The target was a YdhG-like domain-containing protein from Bacteroidota.

Target sequence: MDGLALFNSYLNKQQDSFKPCLIALRNLVLSIAPYAEETFSYQVHCFKHHYMLVGIGVTKDFCSLYTMSPKLVKSMKDELKGCKVSGTTIHFSPADALPEPLITKIILERIRQNELLAATRKK

Starting minibinder sequence: DEEDAYDEALDILFERRLRRQRARDGNPSLDEILDEFFEFLEKIFDEHEDGDEEEVIAALMKQ

Modelled complex:
Amino acid sequence: MDGLALFNSYLNKQQDSFKPCLIALRNLVLSIAPYAEETFSYQVHCFKHHYMLVGIGVTKDFCSLYTMSPKLVKSMKDELKGCKVSGTTIHFSPADALPEPLITKIILERIRQNELLAATRKK
Amino acid sequence: DEEDAYDEALDILFERRLRRQRARDGNPSLDEILDEFFEFLEKIFDEHEDGDEEEVIAALMKQ
Repeated sequence: MDGLALFNSYLNKQQDSFKPCLIALRNLVLSIAPYAEETFSYQVHCFKHHYMLVGIGVTKDFCSLYTMSPKLVKSMKDELKGCKVSGTTIHFSPADALPEPLITKIILERIRQNELLAATRKK
Repeated sequence: DEEDAYDEALDILFERRLRRQRARDGNPSLDEILDEFFEFLEKIFDEHEDGDEEEVIAALMKQ
């Protein structure tokens, strides 16, 4: 199933108020990682580059970015002070504009981590 | 296929951890389940930084 069809299946199950935020999140991830494979994994919409990269979904009445990296969240602690963070998950209000520079930095770091890991395991 | 085996192992592990968390904590939020799962994965990947994928899959499946 292509990535758009998979995303629309997930999107159609969400309340209308969350759809613009989810669409914006997906578009931002794909603008940075257009090569990423989209999957439905861990009960959310995920992106894969070598390994799972990030996920997006609706939880606790937020649009959520699942960073999947405790190290990333720890290293970006000061930059994330203005965000609602639960463990490795960052929550965004569907009513607010996404902080695109911050999300871009997160995705780039996740790409770096996955590419490094893949390089060390291909022997 | 090597990628399929890795993805399948992760799916199996996620479902096992989901069941254990529900048995222990009742009905944890999806966020809590995912946080514990990815923290666990990071520990395994760190412990097997130099290992091949078969070694990493074996370590994951021991949990």

All structures and binding outcomes described here were predicted by computation, and none was measured in an experiment.

The first design carried L10Y+V56L. In the starting binder, L10 on helix 1 grazed the target's Y42, and V56 on helix 3 rested against the target's R121. The design scored below the start, and neither edit was kept. It could not be placed on the target with confidence. Both edits added bulk, so crowding is a possible cause, though neither was tested alone.

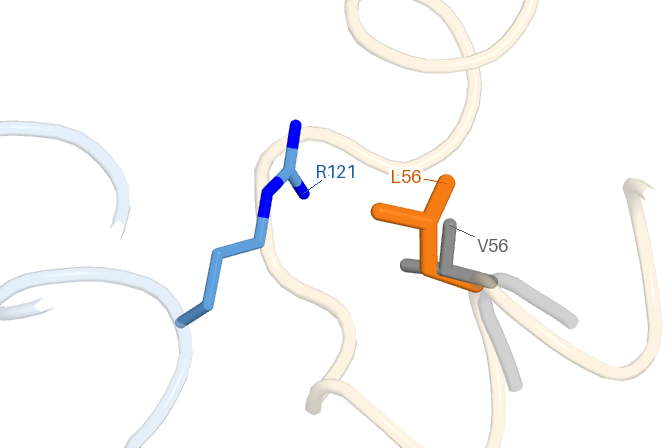
V56L beside the target's R121, with the old side chain gray, the new one orange and the target's residues blue, as in all close-ups. Throughout, dashed lines are the polar contacts of just the one model drawn; the text goes by what most predictions agree on, which may be fewer bonds.

S29E+E42K changed a loop serine at the fringe of the target's K60 and a helix 2 glutamate that lay against the target's P70 and K71, hydrogen bonding to the K71 backbone. Predicted binding was weaker than for the start, and no reliable pose emerged. A lysine facing K71 would plausibly be repelled, although S29E may also have contributed.

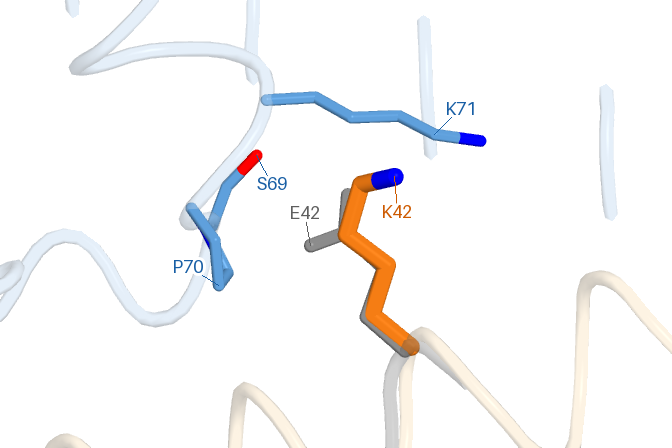
E42K laid onto the earlier design's pose, with the target's S69, P70 and K71.

D52S replaced a binder loop aspartate that had no lasting contact with the target. The design scored about level with the start, which remained the best design so far. The serine found no partner either, which probably explains the indifference. Nearby, the binder's H48 gained a backbone hydrogen bond to the target's R121 without evident benefit.

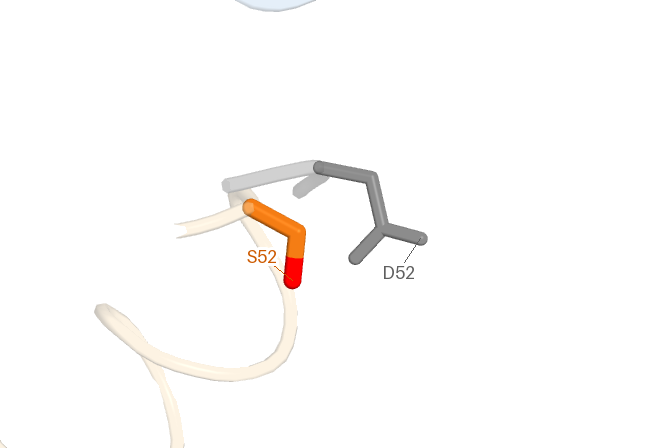
D52S, with no target residue near enough to be drawn.

D31E+F38H+E42L altered helix 2. D31 had hydrogen bonded to the target's T59 and H91, F38 had leaned on its Y42 and M68, and E42 had met its P70 and K71. This design was inferior to the start by the score, and its placement was uncertain. A longer acid, a more polar ring and a lost carboxylate could each have disturbed the fit.

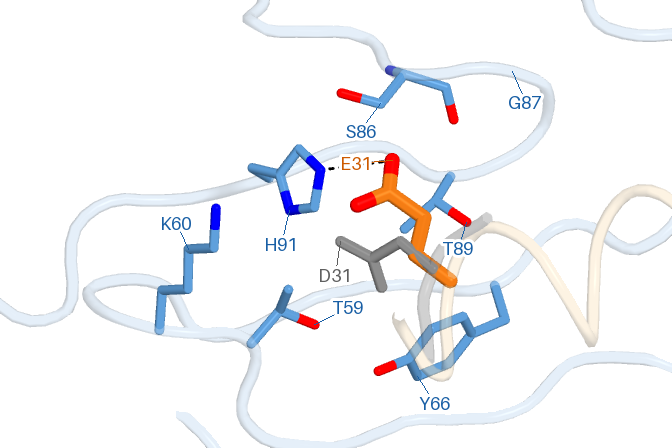
D31E among the target's T59, K60, Y66, S86, G87, T89 and H91.

In F37Y+H48E, the edits fell on a helix 2 phenylalanine touching the target's Y42 and a loop histidine that only brushed the target's R121. The pair scored below the start. With no dependable model of the complex, the cause remained open. One possibility is that the added hydroxyl was buried without a hydrogen-bond partner.

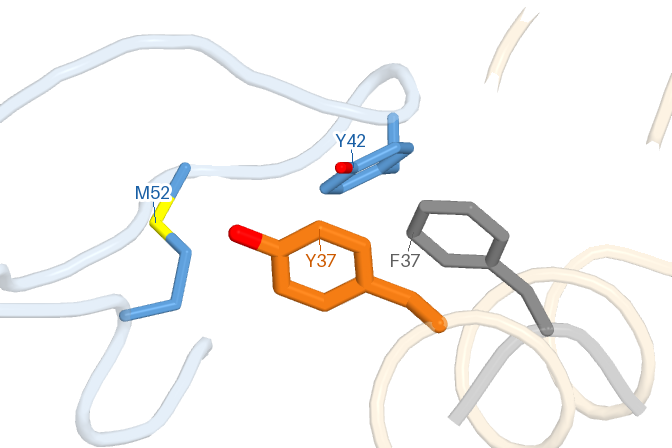
F37Y with the target's Y42 and M52.

L34N exchanged a helix 2 leucine, nestled against the target's Y42 and Y66, for a polar residue of similar size. Predicted binding was weaker than for the start, and the binder had no well-defined position. This single edit suggests that the two tyrosine rings favor a nonpolar partner, since an amide is costly to remove from water. Asparagine also supports a helix less well than leucine.

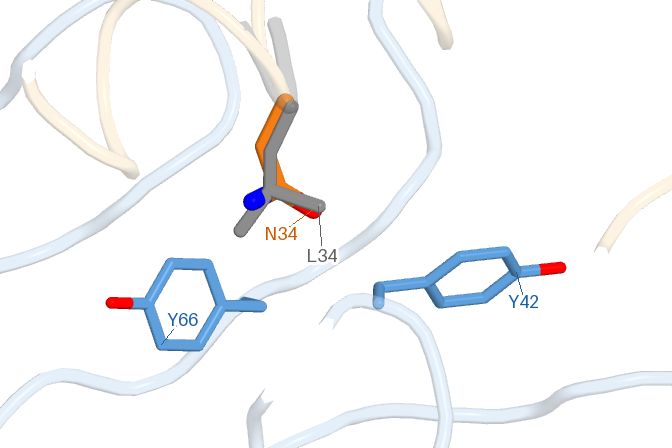
L34N beside the target's Y42 and Y66.

F14Q+F37W+E53R changed two binder phenylalanines that met the target's Y42 from helices 1 and 2, along with a helix 3 glutamate in marginal contact with the target's Y51. By the score, the design was inferior to the start. No trustworthy pose was found. Removing one ring and enlarging the other may have spoiled the fit around Y42, but the arginine's effect could not be separated.

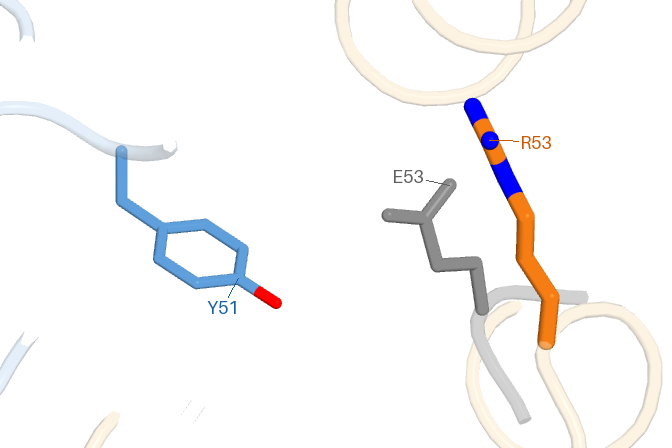
E53R next to the target's Y51.

F14R+D31H+D35Y replaced the binder's F14, a neighbor of the target's Y42, and two helix 2 aspartates. D31 had hydrogen bonded to the target's T59 and H91, while D35 had lain against its G87 and bonded to its T88 and T89. The design scored far below the start and lacked a convincing pose. Short carboxylates suit a patch of hydroxyl and backbone donors, and bulky rings probably could not reproduce those bonds. The charge introduced at position 14 may have added to the cost.

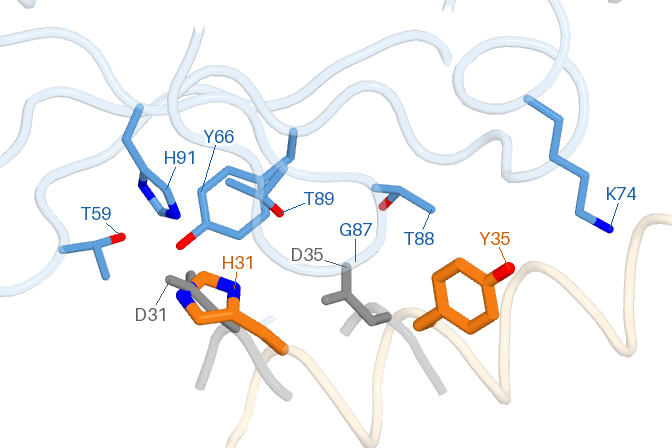
D31H+D35Y with the target's T59, Y66, K74, G87, T88, T89 and H91.

F37K+H48F+E49D altered the binder's F37, which touched the target's Y42, and two loop residues that skimmed the target's R121 and T120, respectively. Predicted binding was far weaker than for the start. New contacts could not be assigned reliably. A lysine in the nonpolar cluster around Y42 is a likely liability, although the loop edits came with it.

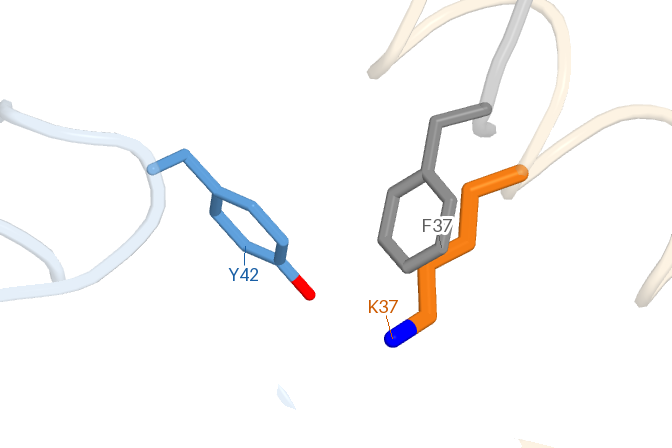
F37K beside the target's Y42.

In F38G+F45A+E49Y, two helix 2 rings were removed and a ring was added to the following loop. F38 had contacted the target's Y42 and M68, F45 its L117, and E49, faintly, its T120. The design scored below the start, with no settled binding geometry. Lost nonpolar surface and a flexible glycine within the helix are both plausible reasons.

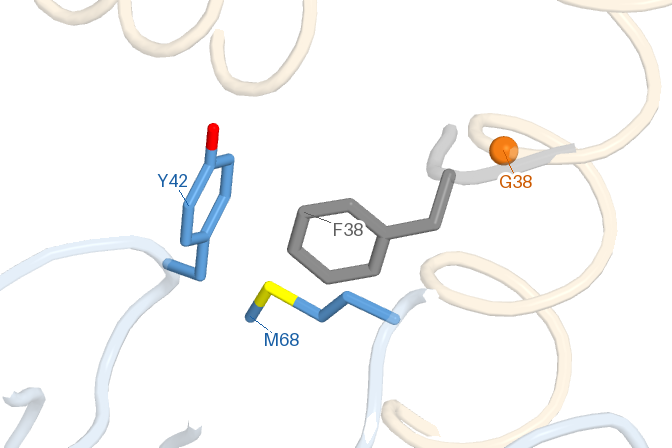
F38G with the target's Y42 and M68.

D7Q+E53L replaced two binder acids. D7 on helix 1 had formed a salt bridge with the target's K48, and E53 on helix 3 had scarcely reached the target's Y51. The design was superior to the start by the score and became the best design so far. Q7 hydrogen bonded to the target's Y42 and lay against its M52, while L53 settled onto Y51 and shared a backbone-to-backbone hydrogen bond with the target's R121. Elsewhere, the binder's D31 gained contact with the target's S86 and T89, and F38 with the target's P70. Neutral side chains seem to suit this surface of tyrosines and methionine, though the credit belongs to the pair.

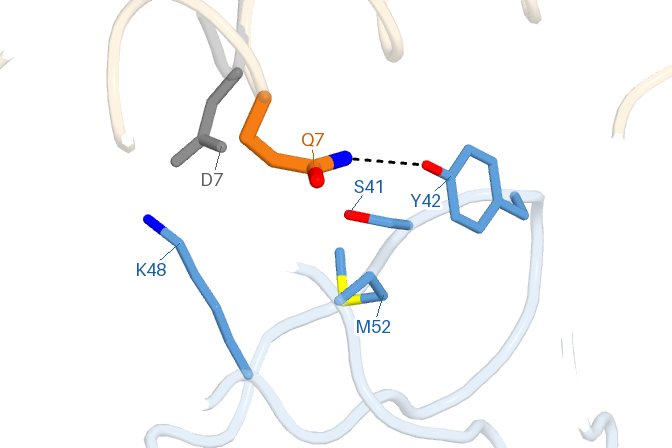
D7Q among the target's S41, Y42, K48 and M52.

F40A, added to D7Q+E53L, trimmed a helix 2 phenylalanine that had no persistent contact with the target. Predicted binding was far stronger, and the edit was carried forward. The alanine made no steady contact either. The binder's Q7 now touched the target's K48, and L53 lost its backbone bond to the target's R121, shifts that do not explain so large a gain. Removing the ring may have let the binder's helices sit together more favorably.

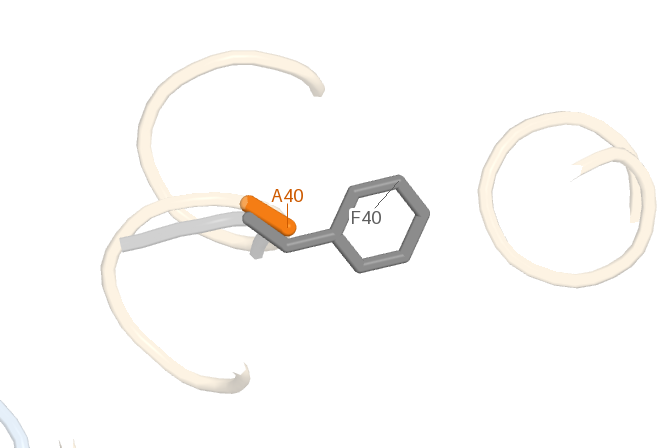
F40A, with no target residue within drawing range.

Y6L changed the helix 1 tyrosine that rested on the target's Y51. The design scored far below the best design so far, so the tyrosine stayed. Leucine still reached Y51, but the binder's Q7 lost the target's K48, and D31 lost its packing against the target's S86 and T89. The broad aromatic side chain may have held the binder in an orientation that a smaller aliphatic one could not maintain.

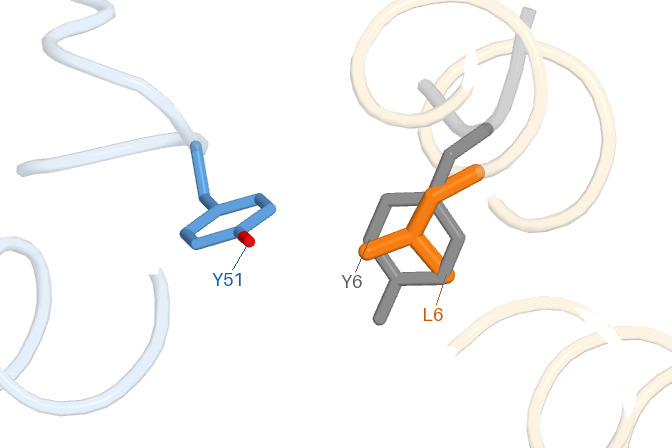
Y6L against the target's Y51.

L34M+E49P+D52S combined a helix 2 edit with two loop edits. L34 had contacted the target's Y42 and Y66. By this stage, the binder's E49 made a backbone hydrogen bond to the target's R121, which D52 lightly touched. The design scored above the best design so far, and all three edits were kept. M34 retained both tyrosines, P49 and S52 only grazed R121, and the binder's D31 lost contact with the target's S86. Flexible, nonpolar methionine may fit the rings more closely, or proline may stiffen the loop. D52S alone had made little difference earlier, but the contacts did not identify the source of the gain.

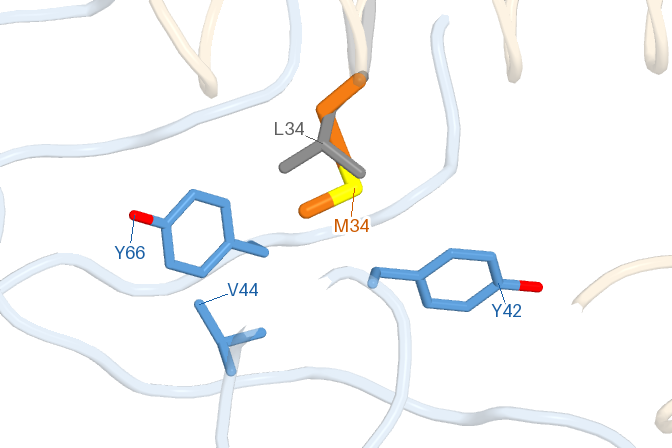
L34M with the target's Y42, V44 and Y66.

F38L replaced the helix 2 ring that now spanned the target's Y42, M68 and P70. Predicted binding was weaker than for the best design so far, and the edit was dropped. Leucine kept M68 and P70 and reached the target's T88, but let go of Y42. Although the binder's M34 gained M68, its F37 also lost Y42, and its D11 lost a hydrogen bond to the target's S41. Phenylalanine thus appears to hold together the cluster around Y42, consistent with the earlier designs containing histidine or glycine here.

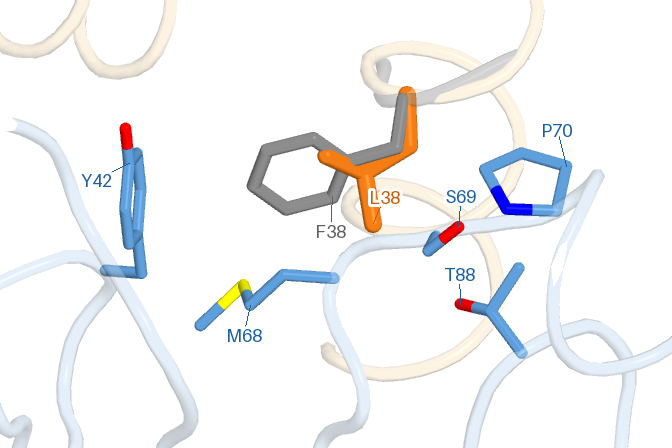
F38L among the target's Y42, M68, S69, P70 and T88.

F45L+G51A changed a helix 2 phenylalanine lying against the target's L117 and R121, together with a loop glycine. Both had made backbone hydrogen bonds to R121. Predicted binding was essentially unchanged, and the best design so far was retained. Both backbone bonds survived. L45 lost the ring's packing, while the binder's L30 and D31 gained contact with the target's Y66 and S86, respectively, which may have offset the loss.

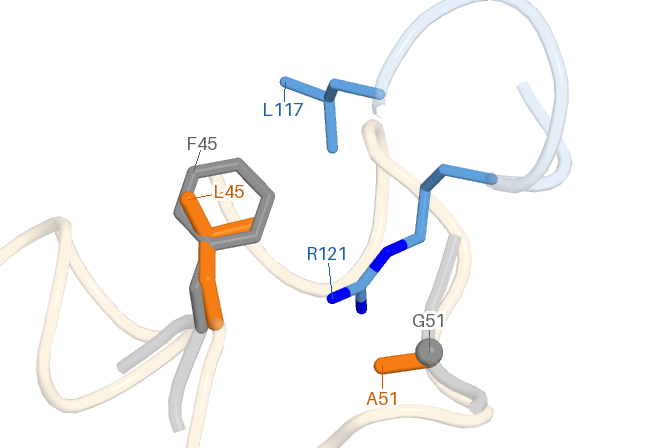
F45L+G51A beside the target's L117 and R121.

The best design overall carried D7Q+L34M+F40A+E49P+D52S+E53L. Its predicted binding was far stronger than that of the start, and its interface was modelled with confidence.

Final sequence: DEEDAYQEALDILFERRLRRQRARDGNPSLDEIMDEFFEALEKIFDEHPDGSLEEVIAALMKQ

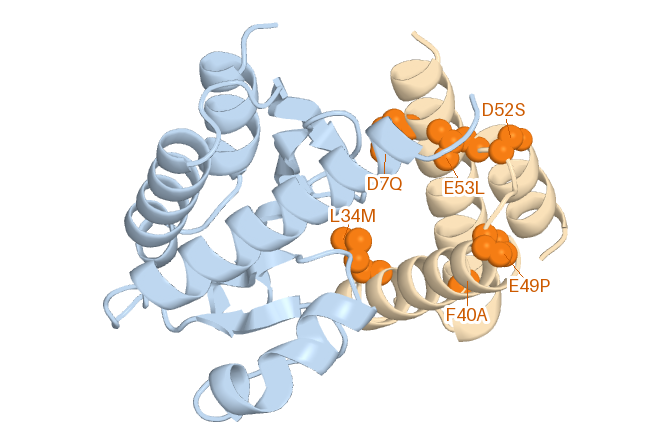
The whole final complex, with the target pale blue, the binder pale orange and the side chains that differ from the start as orange spheres.

The predictions favored a binder that surrounded the target's Y42 with nonpolar side chains: phenylalanines at binder positions 14, 37 and 38, and methionine or leucine at 34, which also reached the target's Y66. The target's Y51 was best served by tyrosine at binder position 6, accompanied by leucine at 53 and a neutral glutamine at 7 that bonded to Y42. Single edits supported the choices at 6 and 38 and the need for a nonpolar residue at 34, whereas the other preferences rested on combined edits.

Around this center, the favored designs kept short acids at binder positions 31 and 35 for the target's G87, T88, T89 and H91, and acids at 42 and 46 near its K71. The target's R121 was held partly through backbone hydrogen bonds, and that region tolerated some side-chain change. Away from the interface, alanine was strongly preferred to phenylalanine at binder position 40. The predictions argued against a polar residue at 34 and against trading the rings at 6 or 38 for leucine. Less directly, they disfavored positive charge at 14, 37 or 42 and bulky replacements for the two short acids.